The target is a cupin region from an unclassified Synechococcus.

Target sequence: MAHLKLTKRAARLIRPEERSEALHLAGVDITPLVSTDQSADYEFGVISGQEGHGPPPHSHPWDETYFVLRGEVVFGVGRDEQAFTQGALVHVPAGERHWFRFDQPGETVVVTGGHRAFAMFKGLADVPDGSPAEDYLAVALRYGEEDRRDG

Starting binder sequence: NWEEEVYNAAEKMAEKLLKKAKKKAKKKGDEDSEEDLEYYKKLVEFLFDIFEFVPIVYLYKQKKAEKKKQ

All structures and changes in binding described here were computed, and none was checked by experiment.

## Design 1: Met13Asn and Leu47Arg

Met13, on the binder's first helix, rested against target Leu137 and Leu141, while Leu47, on its second helix, grazed target Leu137. Together, Met13Asn and Leu47Arg were predicted to weaken binding, so the starting design remained the current lead. The variant could not be placed reliably on the target, but polar side chains probably suited this pair of leucines poorly.

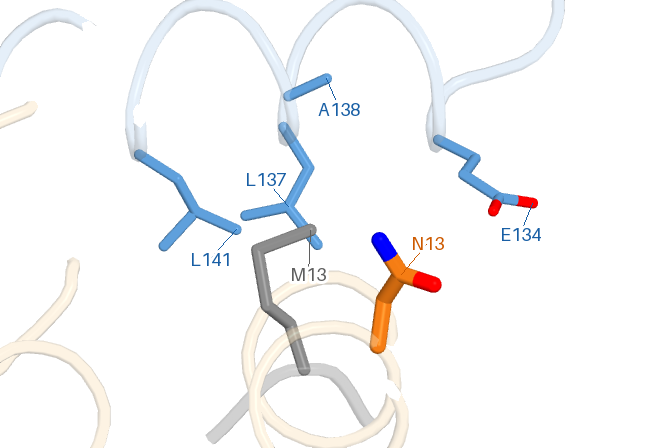
Met13Asn, with the old side chain in gray, the new one in orange, and target Glu134, Leu137, Ala138 and Leu141 in blue. Only one of the repeated predictions is pictured each time, with dashes for its possible hydrogen bonds; the text counts only contacts that most of the models share.

## Design 2: Asp49Leu and Ile50Met

Binder Asp49 only brushed target Ser59 and His60, whereas its neighbor Ile50 sat against target His60, Pro61, Met120 and Ala140. Asp49Leu with Ile50Met was predicted to strengthen binding, and both swaps were carried forward.

Leu49 made no lasting contact, and Met50 just reached target Ser59 and His60. The binder's first helix traded some contacts for others, with Trp2 now meeting target Pro56. These contacts did not clearly explain the gain.

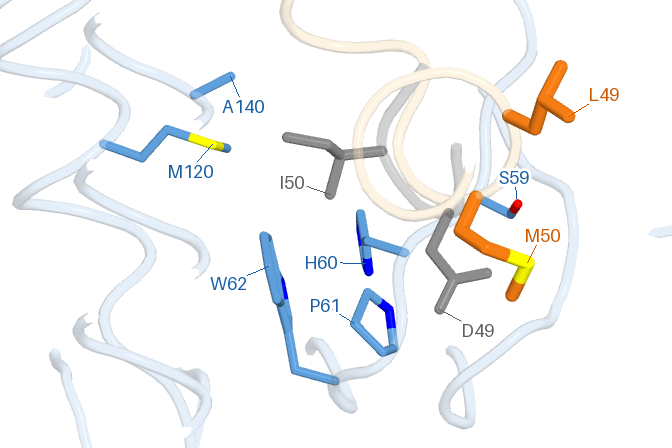
Ile50Met and Asp49Leu beside target Ser59, His60, Pro61, Trp62, Met120 and Ala140.

## Design 3: Phe46Leu and Lys64Phe

In the current lead, Phe46 lightly touched target Pro61, and Lys64 formed a salt bridge with target Asp129. Predicted binding weakened sharply with Phe46Leu and Lys64Phe, and neither was kept. No dependable bound structure emerged. Phenylalanine cannot form a salt bridge, which may have mattered, although the smaller side chain at binder position 46 could also have contributed.

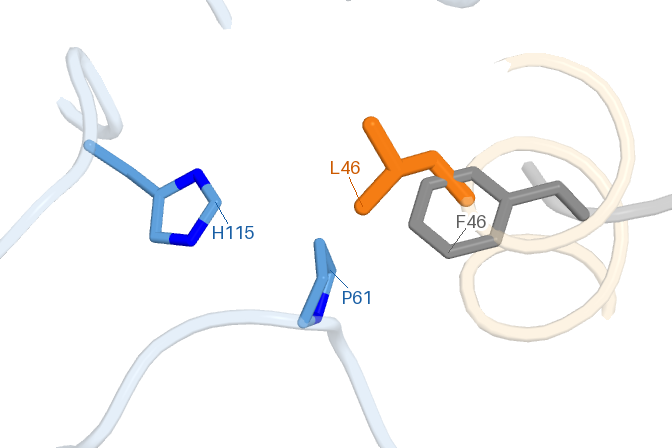
Phe46Leu with target Pro61 and His115.

## Design 4: Leu17Phe and Tyr58Asn

Leu17Phe enlarged a binder residue lying on target Leu137, and Tyr58Asn removed a ring that met target Ala133 and Tyr136. The pair was predicted to weaken binding greatly and was dropped. With the binder's placement uncertain, crowding at position 17 and lost aromatic packing at position 58 were both plausible causes.

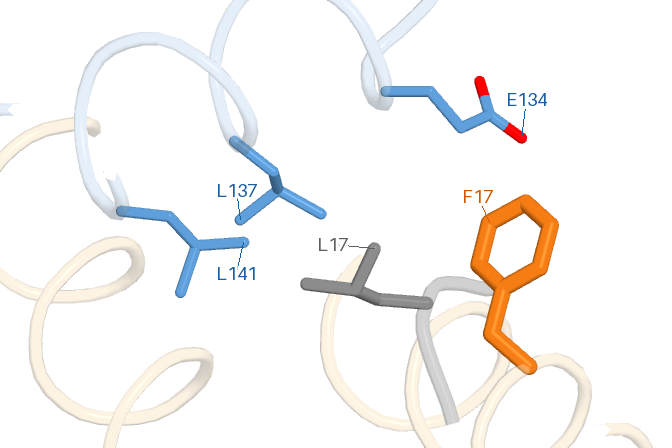
Leu17Phe, overlaid on the earlier design's pose, with target Glu134, Leu137 and Leu141.

## Design 5: Phe51Asn and Lys61Tyr

Binder Phe51 nestled among target His60, Pro61, Trp62, Met120 and Tyr143. Binder Lys61 hydrogen-bonded to the backbone of target Ala125 and Val127, lay against Tyr136 and formed a salt bridge with Asp129. Phe51Asn and Lys61Tyr brought a large predicted weakening, leaving the current lead in place. The model gave no trustworthy arrangement, but the swaps probably sacrificed both hydrophobic packing and a charged anchor on the target loop.

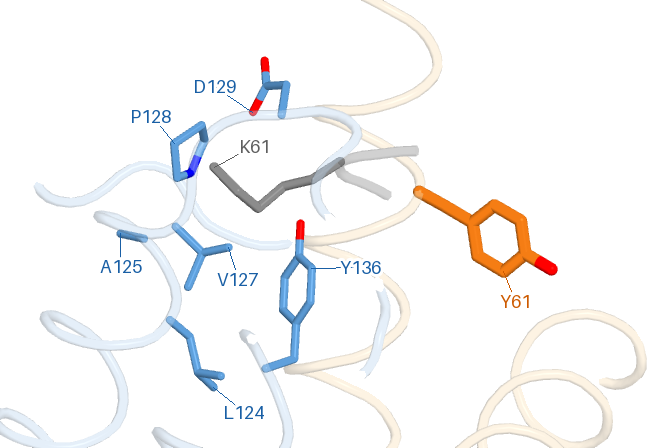
Lys61Tyr, overlaid on the earlier design's pose, near target Ala125, Val127, Asp129 and Tyr136.

## Design 6: Phe53Gly and Tyr60Glu

Binder Phe53 pressed against target His58, Met120 and Phe121, and binder Tyr60 covered target Ala26 and Gly27. Combining Phe53Gly with Tyr60Glu was predicted to weaken binding severely, and the design was set aside.

Gly53 retained only a faint contact with target His58, while Glu60 hydrogen-bonded to the backbone of target Ala26 and Gly27. Glycine was the likelier cause, since it removed a large hydrophobic ring and tends to destabilize helices.

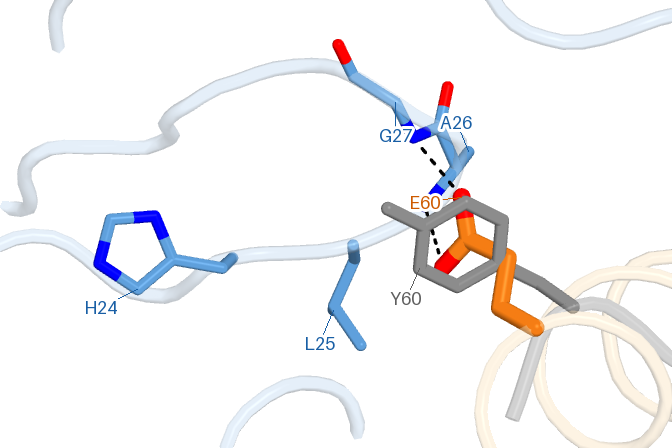
Tyr60Glu beside target His24, Leu25, Ala26 and Gly27.

## Design 7: Val54His and Ile56Val

Val54His replaced a binder side chain touching target Leu124 and Tyr136, and Ile56Val shortened one touching target Pro56 and His58. Binding was predicted to be far weaker, so both were discarded. The new contacts could not be established. Histidine may have been too bulky and polar for its site, and valine may have left a gap.

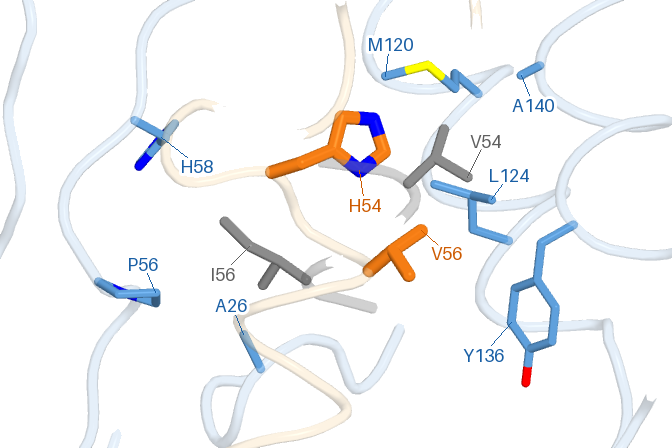
Ile56Val and Val54His, overlaid on the earlier design's pose, near target Pro56, His58, Leu124 and Tyr136.

## Design 8: Met13Val and Phe51Ala

Met13Val trimmed a binder residue that contacted target Ala133 and Leu137, and Phe51Ala removed the ring from the target patch around Trp62 and Met120. This design was predicted to weaken binding and was not kept.

Val13 merely skimmed target Leu141, and Ala51 had no stable partner. Binder Leu49 and Met50 picked up target Pro61 and Trp62, respectively, but apparently did not make up for the lost packing.

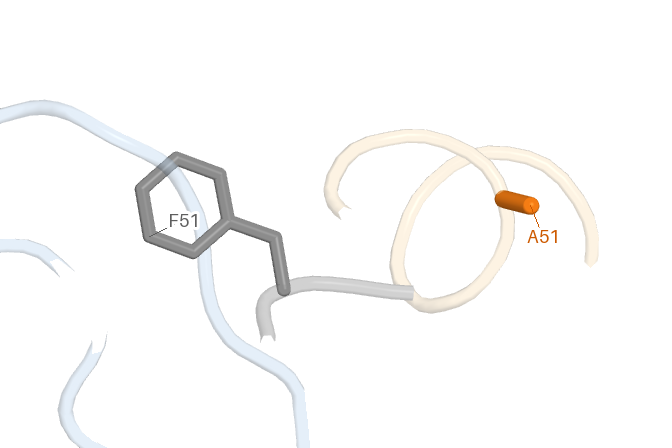
Phe51Ala, with the old binder overlaid on the new pose and no target residue close enough to draw.

## Design 9: Leu47Val and Lys61Arg

Binder Leu47 leaned on target Ala140, while binder Lys61 held the target's Ala125, Val127 and Asp129. The conservative swaps Leu47Val and Lys61Arg weakened predicted binding, and the current lead stood.

Val47 still reached target Ala140, and Arg61 preserved the hydrogen bonds and salt bridge. However, its packing against target Val127 and Asp129 disappeared, and binder Gln62 and Lys64 also lost contacts with that loop. Arginine's broader tip may have fitted less snugly despite carrying the same charge.

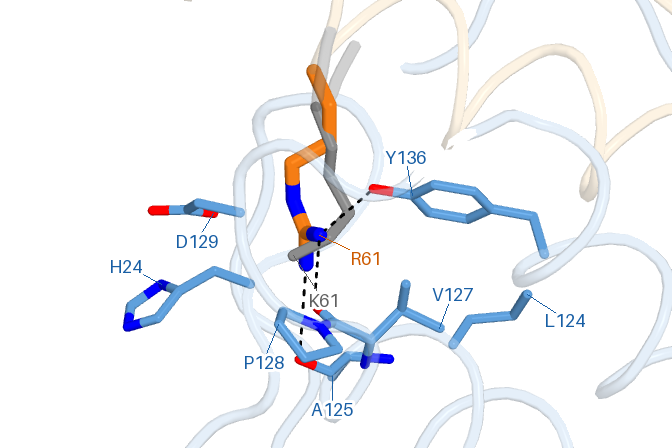
Lys61Arg near target Ala125, Val127, Asp129 and Tyr136.

## Design 10: Lys64Arg and Ala65Pro

Binder Lys64 and Ala65 both bordered target Asp129, the lysine forming a salt bridge. A steep predicted loss of binding followed Lys64Arg and Ala65Pro, and the pair was dropped. No reliable complex was obtained. Proline was the stronger suspect, because it lacks the backbone amide hydrogen used in helical hydrogen bonds, whereas arginine kept the positive charge.

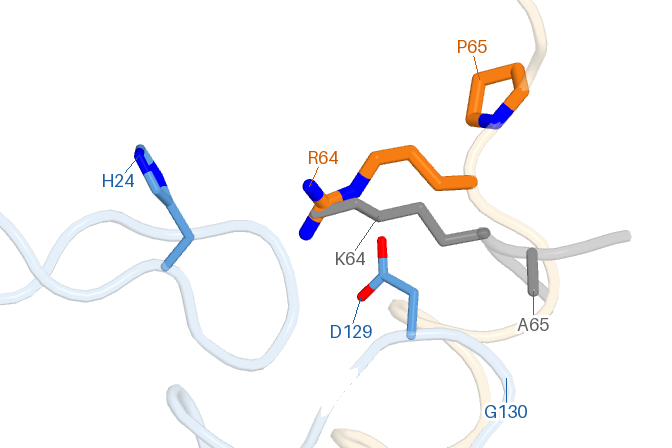
Lys64Arg and Ala65Pro with target His24, Asp129 and Gly130.

## Design 11: Pro55Met and Tyr60Glu

Pro55 sat within the binder's second helix without a consistent target contact, and binder Tyr60 lay over target Ala26 and Gly27. Pro55Met with Tyr60Glu was predicted to strengthen binding greatly, and this design became the current lead.

Met55 likewise found no steady partner, while Glu60 again hydrogen-bonded to the backbone of target Ala26 and Gly27. Contacts along the first helix shifted, with binder Val6, Ala9 and Ala10 meeting target Ala133, Glu134 and Leu137, respectively. Removing proline may have regularized the main binding helix, though neither swap was tested alone. The presence of Glu60 here also pointed to Phe53Gly as the problem in design 6.

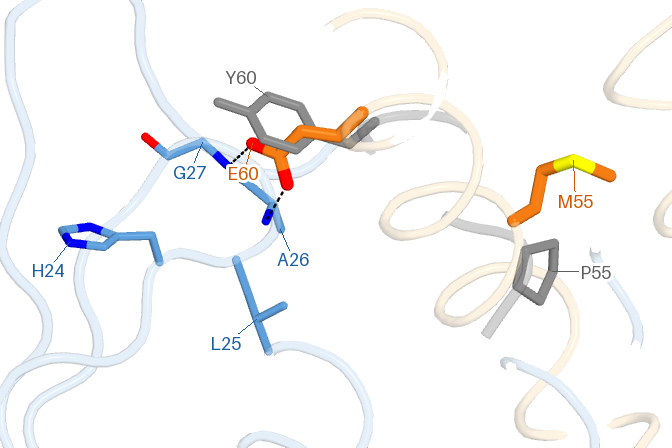
Tyr60Glu and Pro55Met, with target His24, Leu25, Ala26 and Gly27.

## Design 12: Val6Phe and Lys12Arg

On the binder's first helix, Val6 touched target Ala133 and Lys12 had no regular partner. Val6Phe and Lys12Arg left predicted binding about the same and were not adopted. Phe6 extended to target Leu137, and Arg12 formed a salt bridge with target Glu134. Binder Val54 lost its contact with target Leu137, possibly offsetting these additions.

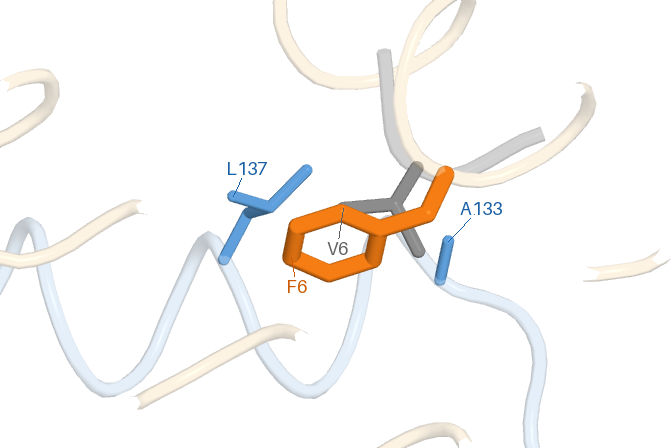
Val6Phe beside target Ala133 and Leu137.

## Design 13: Lys42Arg and Met50Thr

Binder Lys42 made no persistent contact, whereas Met50 had by now settled against target His60, Pro61, Trp62 and Met120. Little change in binding was predicted for Lys42Arg with Met50Thr, so the current lead stayed. Arg42 remained unengaged, Thr50 kept all those partners except His60, and binder Glu52 gained a hydrogen bond to the backbone of target Ser59. The site seemed to tolerate a smaller, more polar residue.

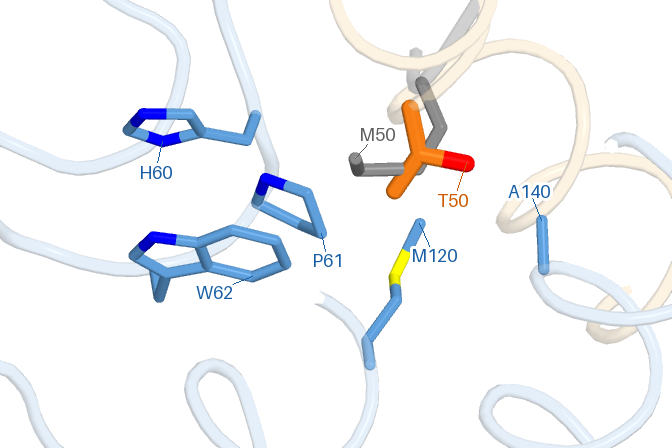
Met50Thr with target His60, Pro61, Trp62, Met120 and Ala140.

## Design 14: Tyr39His and Gln62Asn

Binder Tyr39 lay against target Arg148, and binder Gln62 hydrogen-bonded to the backbone of target Gly130 and Ser131. Tyr39His and Gln62Asn were predicted to weaken binding and were left behind.

His39 added hydrogen bonds to target Glu145 and Arg148, but Asn62 lost the one to target Ser131. Asparagine, a methylene shorter than glutamine, may have lacked the reach, though a cost from replacing the tyrosine could not be excluded.

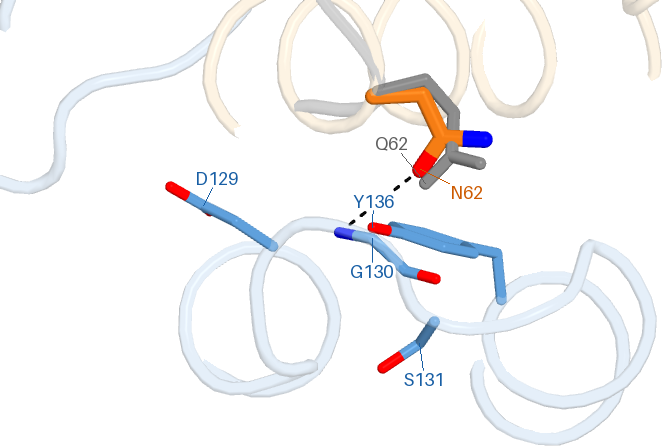
Gln62Asn near target Asp129, Gly130, Ser131 and Tyr136.

## Design 15: Glu35Asp and Lys61Leu

Glu35Asp shortened a binder residue that grazed target Arg148, and Lys61Leu replaced the lysine bonded to target Ala125, Val127 and Asp129. The prediction was for weaker binding, and neither swap was retained.

Asp35 still grazed target Arg148, but Leu61 kept only its packing on target Tyr136, and binder Gln62 and Lys64 again lost loop contacts. The missing hydrogen bonds and salt bridge at position 61 were the likely cause.

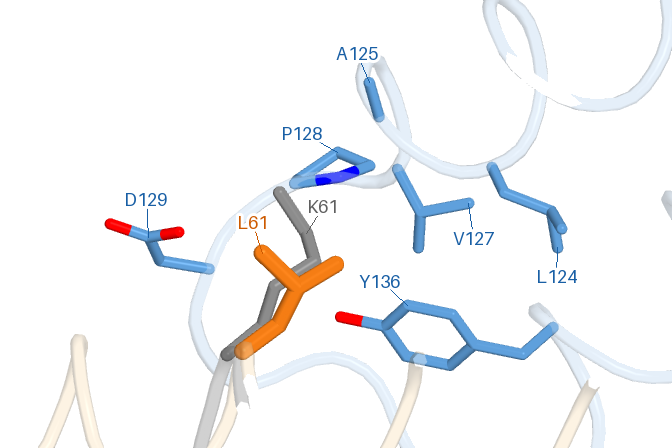
Lys61Leu near target Ala125, Val127, Asp129 and Tyr136.

## Design 16: Ala9Lys and Leu43Phe

Binder Ala9 fitted against target Ala133 and Glu134, and binder Leu43 against target Leu141, Gly144 and Glu145. Ala9Lys with Leu43Phe was predicted to weaken binding substantially, and the design was discarded.

Lys9 formed a salt bridge with target Glu134, Phe43 kept the leucine's partners, and binder Leu47 lost target Leu137. The contacts did not account for so large a drop, although the extra bulk may have strained a close fit between helices.

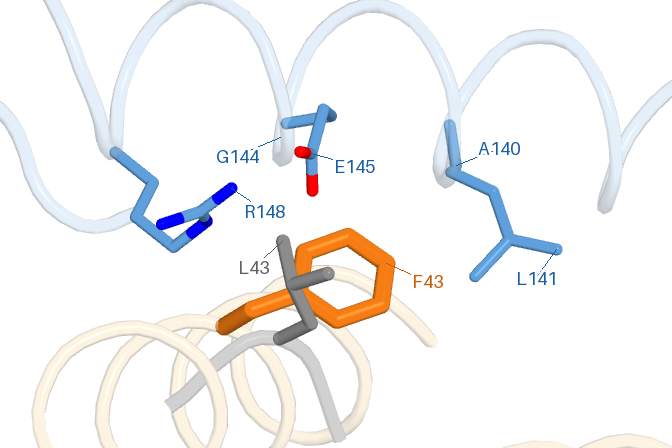
Leu43Phe with target Ala140, Leu141, Gly144, Glu145 and Arg148.

## Design 17: Val6Phe and Lys64Arg

In the current lead, Val6 met target Ala133, and Lys64 touched target Asp129 without a salt bridge. Predicted binding hardly moved with Val6Phe and Lys64Arg, and the current lead was retained.

Phe6 again reached target Leu137 as binder Leu47 and Val54 lost it, suggesting an exchange of packing with little net gain. Arg64 formed a salt bridge with target Asp129, and its tolerance here supported proline as the problem in design 10.

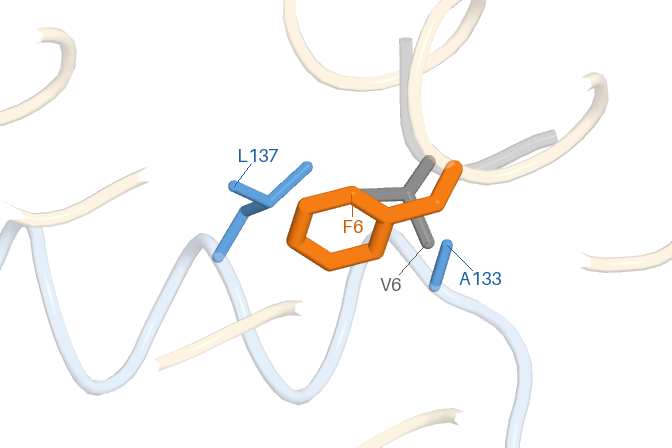
Val6Phe with target Ala133 and Leu137.

## The best design and what the predictions favor

Design 11 was the best overall. It carried Asp49Leu, Ile50Met, Pro55Met and Tyr60Glu, had a confidently modelled interface, and was predicted to bind far more strongly than the starting binder.

Final binder sequence: NWEEEVYNAAEKMAEKLLKKAKKKAKKKGDEDSEEDLEYYKKLVEFLFLMFEFVMIVYLEKQKKAEKKKQ

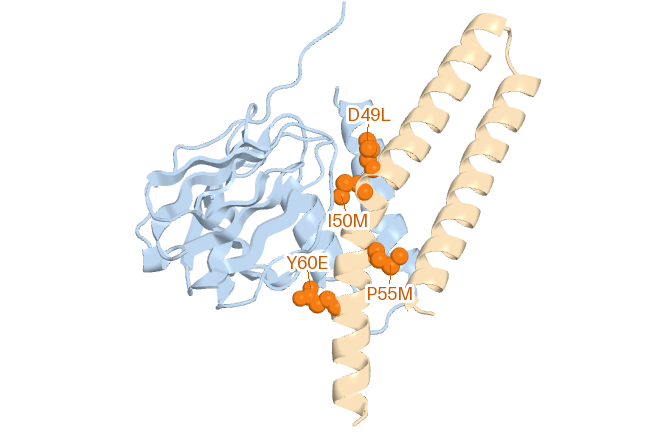
The final complex, with the target in pale blue, the binder in pale orange, and side chains that differ from the start as orange spheres.

Because swaps came in pairs, preferences at single positions remain inferences. The predictions favor a proline-free second helix with a hydrophobic face. That means an aromatic ring at binder position 53 against target His58, Phe121 and Leu124, aliphatic side chains at binder positions 43, 47, 54, 56 and 57, and rings at 46 and 58. Around target Pro61, they favor leucine at binder position 49 and methionine or threonine at 50. Binder Phe51 also seems worth keeping, although it was not among the final contacts. On the first helix, a small Ala9 and nonpolar Met13 and Leu17 suit the target helix running from Ala133 to Leu141.

At the target's loops, the predictions favor polar side chains of the proper reach: binder Glu60 for the backbone of target Ala26 and Gly27, binder Lys61 for target Ala125, Val127 and Asp129, and binder Gln62 for target Gly130 and Ser131. They argue against replacing Lys61, even with arginine, stripping rings from the binding face, putting glycine or proline in the second helix, or enlarging binder positions 9 and 43 together. Designs with extra salt bridges at the rim brought no predicted gain.